Scientist: Let's start with the surface the binder covers. The target is a DUF1059 domain-containing protein from Actinomycetota, and the binder is a nanobody. What does the covered patch look like?

Colleague: It is mostly greasy, with polar edges. One part is the end of a helix and the turn after it, offering aromatic, aliphatic and sulfur-containing side chains. Beside it run strands with exposed backbone, and two arginines sit at the rim. All three CDRs reach this patch, CDR2 and CDR3 most of all.

Scientist: Here are the two chains, each numbered sequentially from its first residue.

Target: MSPDGDAPKELEFHYVLDCPCGTTLTGDTEDDIVDVSFAHLREKHPDMADDYERDHILFMARRVVKR

Starting nanobody: EVQLVESGGGLVQPGGSLRLSCAASGRTISDLLMAWFRQAPGQEREFVAGISSSLDTILYADSVRGRFTNSRDNSKNTLYLQMNSLRAEDTAVYYCAAAEPSSLGNPLSTSFYDYWGQGTLVTVSS

Here is the predicted structure of the unmutated complex.
């Protein structure tokens, strides 16, 4: 039995993408990391934001075990 | 010491198929972002397809989506590009490229990739 009563032991993942500006971008789902990444690009790197698509973000992002 | 060696290029008729291979040494390809680029005479190298190390996300240029399949066989440390429904505009030297998993960049740019093969020529002609 899980100690907290949640679903059975399945690995939880989140997504990480580091930006050269020093910001670490994270999201709980593929959609989340994409949304967070575009929000960051529009705010901090507006001259680059239109150069990216969803698949570019997912290509570069890492899936890591959540802890 | 990462070395990439492409093979499988050749002459093929329009509508035909070829499978390109990129044999890697010096590194395990599952630790790298891998991609195919191509260069037609007089053109810049252009991105064709990529496969990520960690998500197995496969990225395709719009011009090849649905026709090309990028894959890898980690037991053979080899990246493959299955090219179907070939057209004359696919004629090019095809290059295998690899990059360290790193931060946000431009994966469509040649400058994103640290390691390159010598290229293999694909000619699509009737």
């Amino acid at each position: 039995m899980s100690p907290d009563g949640d679903a059975p032991k399945e690995l939880e993942f989140h997504y990480v993408l580091d930006c050269p500006c020093g910001t670490t971008l994270t999201g709980d789902t593929e959609d989340d990391i994409v949304d967070v990444s575009f929000a960051h690009l529009r705010e901090k790197h507006p001259d680059m934001a239109d150069d990216y698509e969803r698949d570019h973000i997912l290509f570069m992002a890492r899936r890591v075990v959540k802890r | 010491e990462v070395q990439l060696v492409e093979s499988g290029g050749g002459l093929v008729q329009p509508g035909g198929s070829l499978r390109l291979s990129c044999a890697a040494s010096g590194r395990t390809i599952s630790d790298l972002l891998m991609a195919w680029f191509r260069q037609a005479p007089g053109q810049e190298r252009e991105f064709v397809a990529g496969i990520s190390s960690s998500l197995d996300t496969i990225l395709y240029a719009d011009s090849v989506r649905g026709r090309f399949t990028n894959s890898r066989d980690n037991s053979k440390n080899t990246l493959y590009l299955q090219m179907n429904s070939l057209r004359a505009e696919d004629t090019a030297v095809y290059y295998c490229a690899a990059a360290e998993p790193s931060s946000l960049g431009n994966p469509l740019s040649t400058s994103f990739y640290d390691y390159w093969g010598q290229g293999t020529l694909v000619t699509v002609s009737s």

Colleague: One caution covers everything that follows: the contacts and the effects on binding all come from a structure prediction model, not from measurement, and real binding may differ.

Scientist: Trial 1 makes two changes, G50→P in CDR2 and F112→M in CDR3. In the starting design, the binder's G50 only grazes the target's F59, while F112 lies against the target's M60. What happens?

Colleague: The pair is predicted to bind more weakly, so the starting design remains the current lead. The model no longer places either new residue reliably, so there are no contacts to reason from. Proline may stiffen CDR2, but the trial can't separate the two changes.

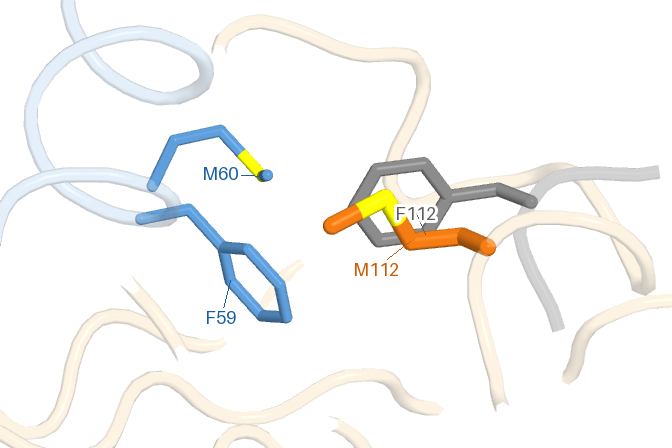
Close-up of F112→M beside the target's F59 and M60, with the old side chain gray, the new one orange and the target blue. Only one of the repeated predictions is pictured each time, with dashes for its possible hydrogen bonds; the text goes by what most predictions agree on, which may be fewer bonds.

Scientist: Trial 2 touches the same positions: G50→L and F112→S. Does a different pair fare differently?

Colleague: No, predicted affinity decreases again, and the lead is unchanged. The placement is again unreliable. Serine is small and polar, a poor substitute for an aromatic ring beside M60, yet L50 could equally be responsible.

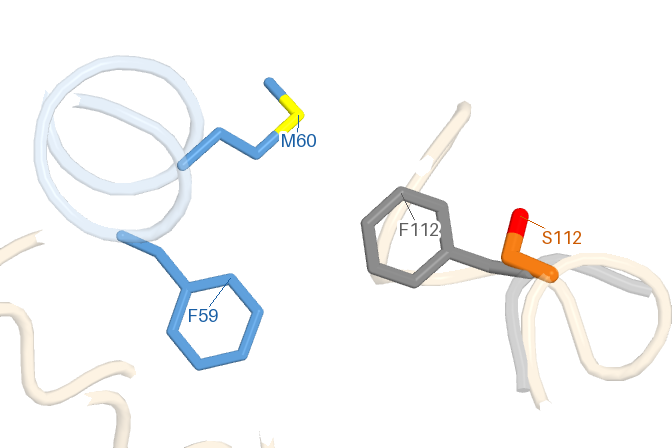
Close-up of F112→S, laid onto the earlier design's pose, with the target's F59 and M60.

Scientist: Trial 3 changes position 112 alone, F112→V. The phenylalanine's partner is still the target's M60. Does losing the ring matter?

Colleague: Hardly: the predicted effect is about neutral, and the current lead stays. V112 still meets M60. Around it, the binder's L33 gains M60 and S102 gains a backbone-to-backbone hydrogen bond with D18, while L104 loses L17 and G105 loses its backbone hydrogen bond to Y52. Those gains and losses may roughly cancel.

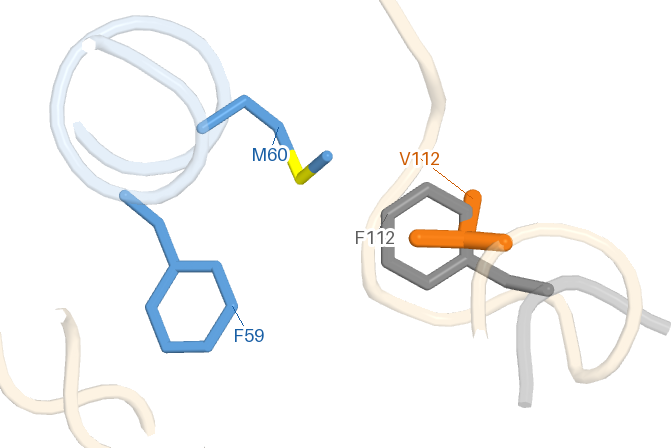
Close-up of F112→V with the target's F59 and M60.

Scientist: Trial 4 pairs L55→I in CDR2 with F112→Y in CDR3. L55 sits among the target's Y15, L58, A61 and R63, and F112 rests on M60. What does the model say?

Colleague: A predicted gain, and this design becomes the current lead. I55 keeps Y15, L58 and A61 but trades R63 for R62, and Y112 still rests on M60. Nearby, S102 now hydrogen-bonds through its side chain to the backbone of V16, and through its own backbone to D18 and M60. Both changes keep greasy contact surface, which probably helps, but the credit can't be divided.

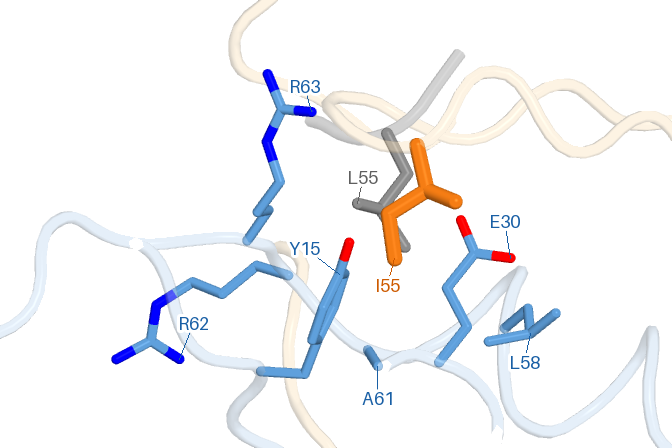
Close-up of L55→I with the target's Y15, E30, L58, A61, R62 and R63.

Scientist: Trial 5 brings in charge: L59→D in CDR2 and Y113→R in CDR3. L59 packs against the target's D55, H56 and F59, and Y113 just brushes F59. Can the patch take it?

Colleague: The predicted loss is large, and the lead stands. Neither new side chain is placed with confidence. An aspartate facing the target's D55 would set like charges together, a likely problem, though R113 came along and may share the blame.

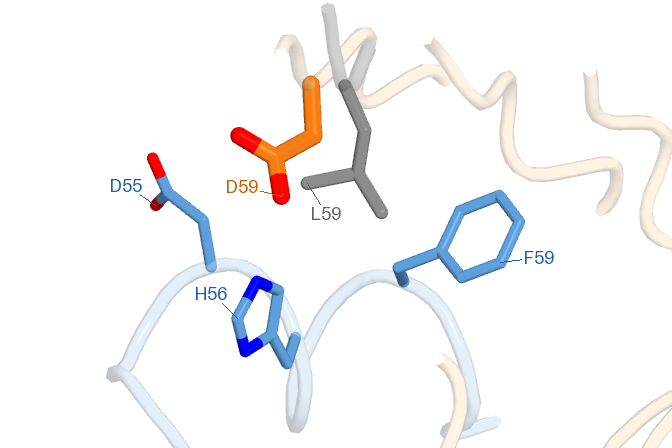
Close-up of L59→D with the target's D55, H56 and F59.

Scientist: Trial 6 stays in CDR2 with I51→S and S54→Q. I51 touches F59 only lightly, and the side chain of S54 hydrogen-bonds to the backbone of the target's R63. Is there anything to win?

Colleague: The model sees almost no difference, so the current lead is kept. S51 still touches F59 lightly, while Q54 gives up the R63 bond and lies against R62 instead. One polar contact replacing another could explain the flat result.

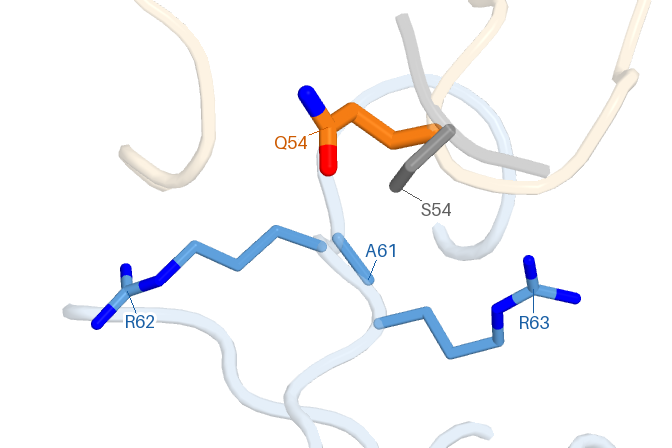
Close-up of S54→Q with the target's A61, R62 and R63.

Scientist: Trial 7 takes position 113 by itself, Y113→K. The tyrosine makes only a light contact with the target's F59. Would a lysine do?

Colleague: It is predicted to bind more weakly, and the lead does not move. K113 finds no lasting partner on the target, and S102 loses its side-chain bond to the backbone of V16. A flexible, charged chain is probably a poor match for an aromatic neighbour.

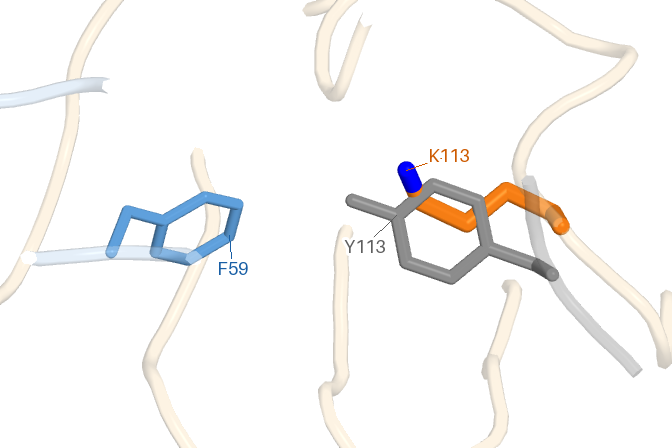
Close-up of Y113→K with the target's F59.

Scientist: Trial 8 is S102→G in CDR3. This serine looks busy: its side chain bonds to the backbone of V16 and to R62, it also lies against R62, and its backbone pairs with D18 and M60. What if the side chain goes?

Colleague: Predicted affinity increases by a large margin, and S102→G is carried into the new lead. G102 keeps both backbone hydrogen bonds, to D18 and M60, and drops the rest. The contact list doesn't explain so large a gain. Glycine's small size may let the loop settle better, but that is a guess.

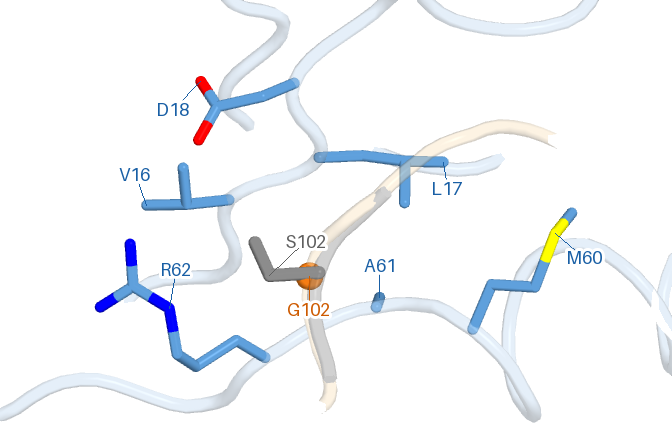
Close-up of S102→G with the target's V16, L17, D18, M60, A61 and R62.

Scientist: Trial 9 returns to position 59 with a milder change, L59→V. The leucine covers D55, H56 and F59 on the target. Is a shorter greasy chain enough?

Colleague: Not according to the model: the predicted effect is negative, and the lead holds. V59 meets the same three residues, and the binder's L33 and F47 even add contacts with M60 and F59. Valine is smaller, so it probably fills the space less well.

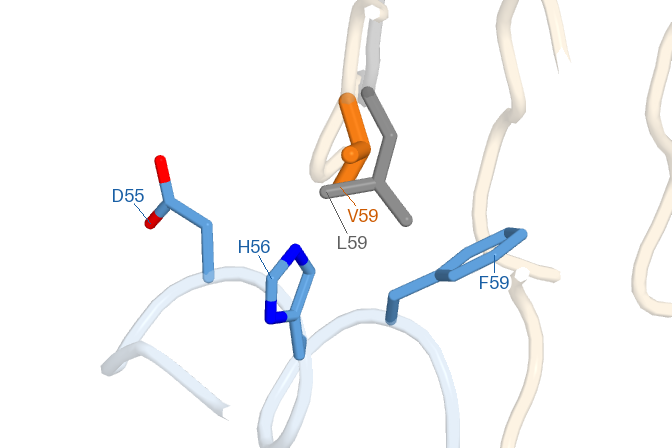
Close-up of L59→V with the target's D55, H56 and F59.

Scientist: Trial 10 is S54→E. In the current lead, S54 bonds through its side chain to the backbone of A61 and through its own backbone to R63, which it also packs against. With two arginines nearby, does a negative charge pay?

Colleague: Predicted affinity barely shifts, so the lead is retained. E54 keeps only the backbone hydrogen bond to R63. The model shows no side-chain contact with either arginine, so the hoped-for charge attraction may simply not form.

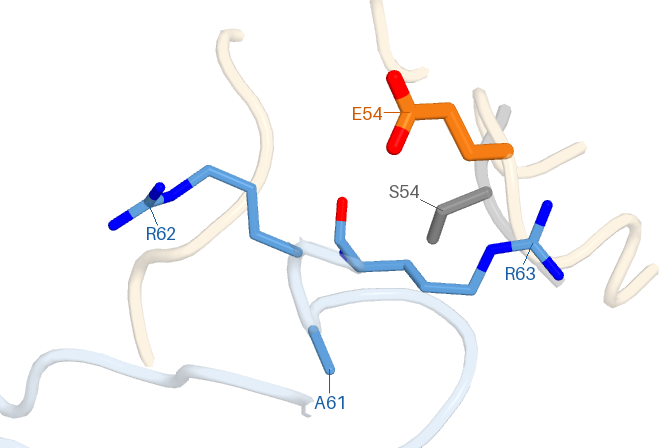
Close-up of S54→E with the target's A61, R62 and R63.

Scientist: Trial 11 puts a large ring in CDR2, S52→W. The serine sits against the target's F59. Could an aromatic do more there?

Colleague: It is predicted to do less: binding weakens, and the current lead survives. W52 still packs on F59 and even adds a side-chain hydrogen bond to the backbone of A61. The contacts alone would suggest a gain, so the cost may lie in fitting such a bulky side chain.

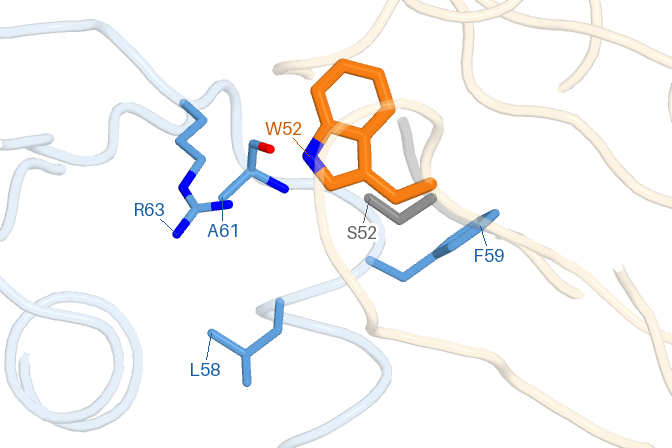
Close-up of S52→W with the target's L58, F59, A61 and R63.

Scientist: Trial 12 is G105→T in CDR3. The glycine gives a backbone hydrogen bond to the target's Y52. Is there room for a side chain?

Colleague: There is a predicted loss, and the lead stays put. T105 keeps the Y52 bond and gains contact with P20, but the neighbouring L104 lets go of M60. The added bulk probably disturbs L104, costing more than P20 returns.

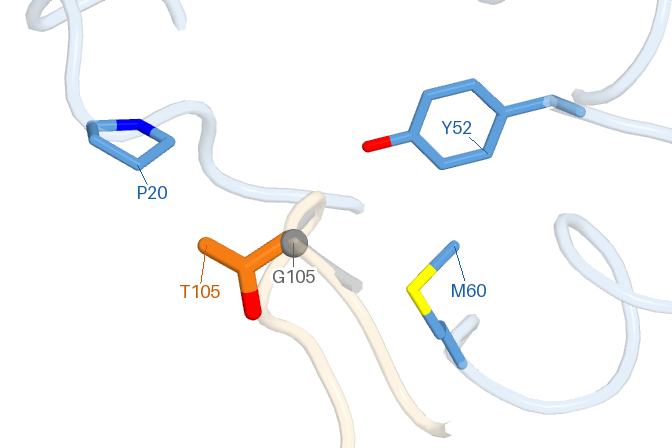
Close-up of G105→T with the target's P20, Y52 and M60.

Scientist: Trial 13 is a subtle one, L33→I in CDR1. The leucine packs on F59. Can merely moving a branch matter?

Colleague: Here it does: the design is predicted to bind more tightly and becomes the current lead. I33 packs on both F59 and M60. The two side chains are equally greasy and similar in size, so the different shape is the likely reason.

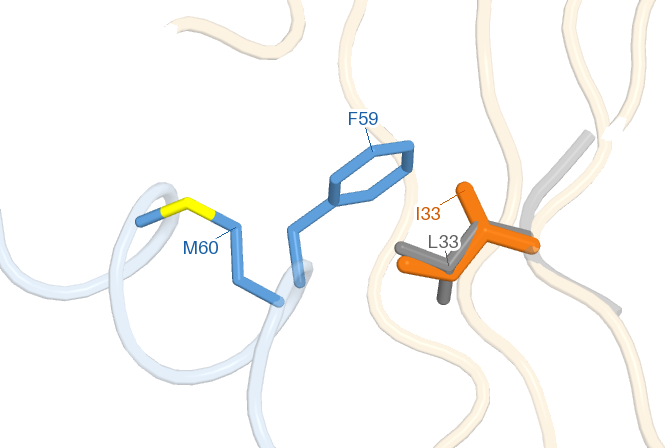
Close-up of L33→I with the target's F59 and M60.

Scientist: Trial 14 combines I33→L, which restores the old leucine, with G50→W. I33 covers F59 and M60, while G50 just skims F59. What does the tryptophan bring?

Colleague: A severe predicted drop, so the lead remains. W50 does pack on H56 and F59, but L33 loses M60, S54 loses R63 and L59 loses D55. The large ring may push its CDR2 neighbours aside. Restoring leucine should cost something by itself, so the blame is shared to an unknown degree.

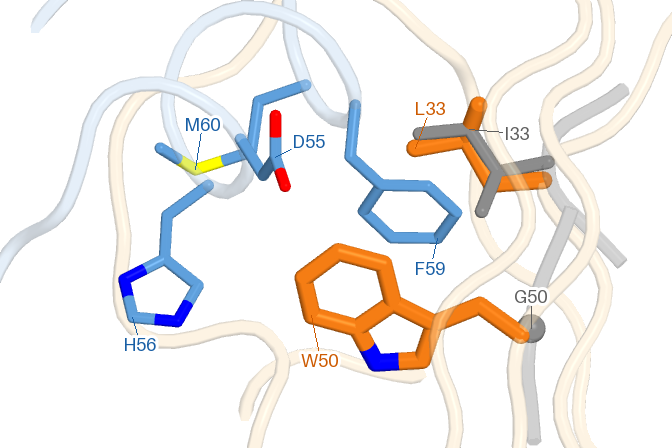
Close-up of I33→L and G50→W with the target's D55, H56, F59 and M60.

Scientist: Trial 15 goes back to position 105 with G105→I. The glycine still holds Y52 through its backbone. Does a greasier side chain suit the spot?

Colleague: The model predicts a large loss, and the lead is untouched. I105 repeats the threonine pattern: it keeps the Y52 bond and gains P20, while L104 loses M60, this time picking up L41. Bulk at 105 again seems to be the trouble.

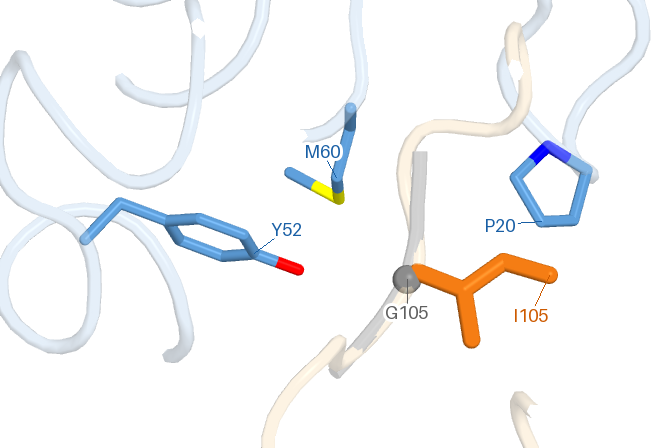
Close-up of G105→I with the target's P20, Y52 and M60.

Scientist: Trial 16 is S103→V, also in CDR3. The serine lightly touches L17, D18 and M60 on the target. Does polarity matter here?

Colleague: Apparently little: predicted affinity is essentially unchanged, and the lead is kept. V103 makes the same light contacts, so this side chain probably contributes little either way.

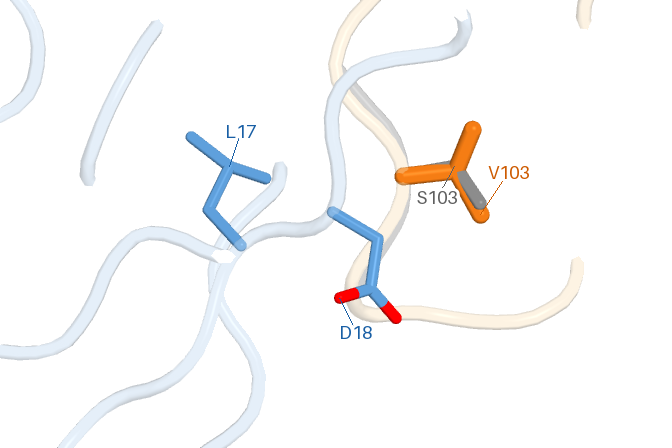
Close-up of S103→V with the target's L17 and D18.

Scientist: Then which design finishes best?

Colleague: The lead from trial 13, carrying L33→I, L55→I, S102→G and F112→Y. Its predicted affinity is far above that of the starting nanobody, and the model is confident of its interface.

Final nanobody: EVQLVESGGGLVQPGGSLRLSCAASGRTISDLIMAWFRQAPGQEREFVAGISSSIDTILYADSVRGRFTNSRDNSKNTLYLQMNSLRAEDTAVYYCAAAEPGSLGNPLSTSYYDYWGQGTLVTVSS

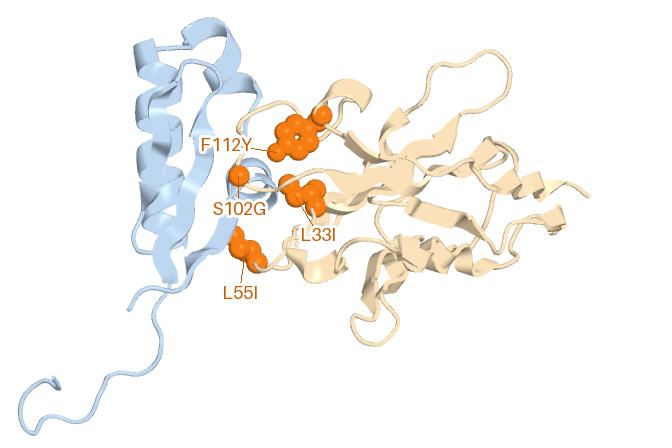
The whole final complex, with the target pale blue, the binder pale orange and the side chains that differ from the start shown as orange spheres.

Scientist: So what does this target want from a binder?

Colleague: The predictions favor greasy side chains of the right shape over the helix end, around F59 and M60. Isoleucine suits binder position 33, and leucine beats valine at 59, where aspartate also fared badly, though in company. Position 112 tolerates phenylalanine or valine about equally, and tyrosine appears in the winning pair with I55.

Along the target's strand, they favor a slim CDR3: glycine at 102, with its backbone bonded to D18 and M60, and glycine at 105, leaving L104 free to reach L17, C19, Y52 and M60. Position 103 seems indifferent, and so does 54 near the arginines, where serine, glutamine and glutamate come out alike, the glutamine tested alongside another change.

What to avoid, on these predictions, is bulk at 105 or 52 and lysine at 113. Replacing G50 also looks risky, though it never changed alone. An added contact is no guarantee of a gain: W52 and T105 each made one and still lost ground.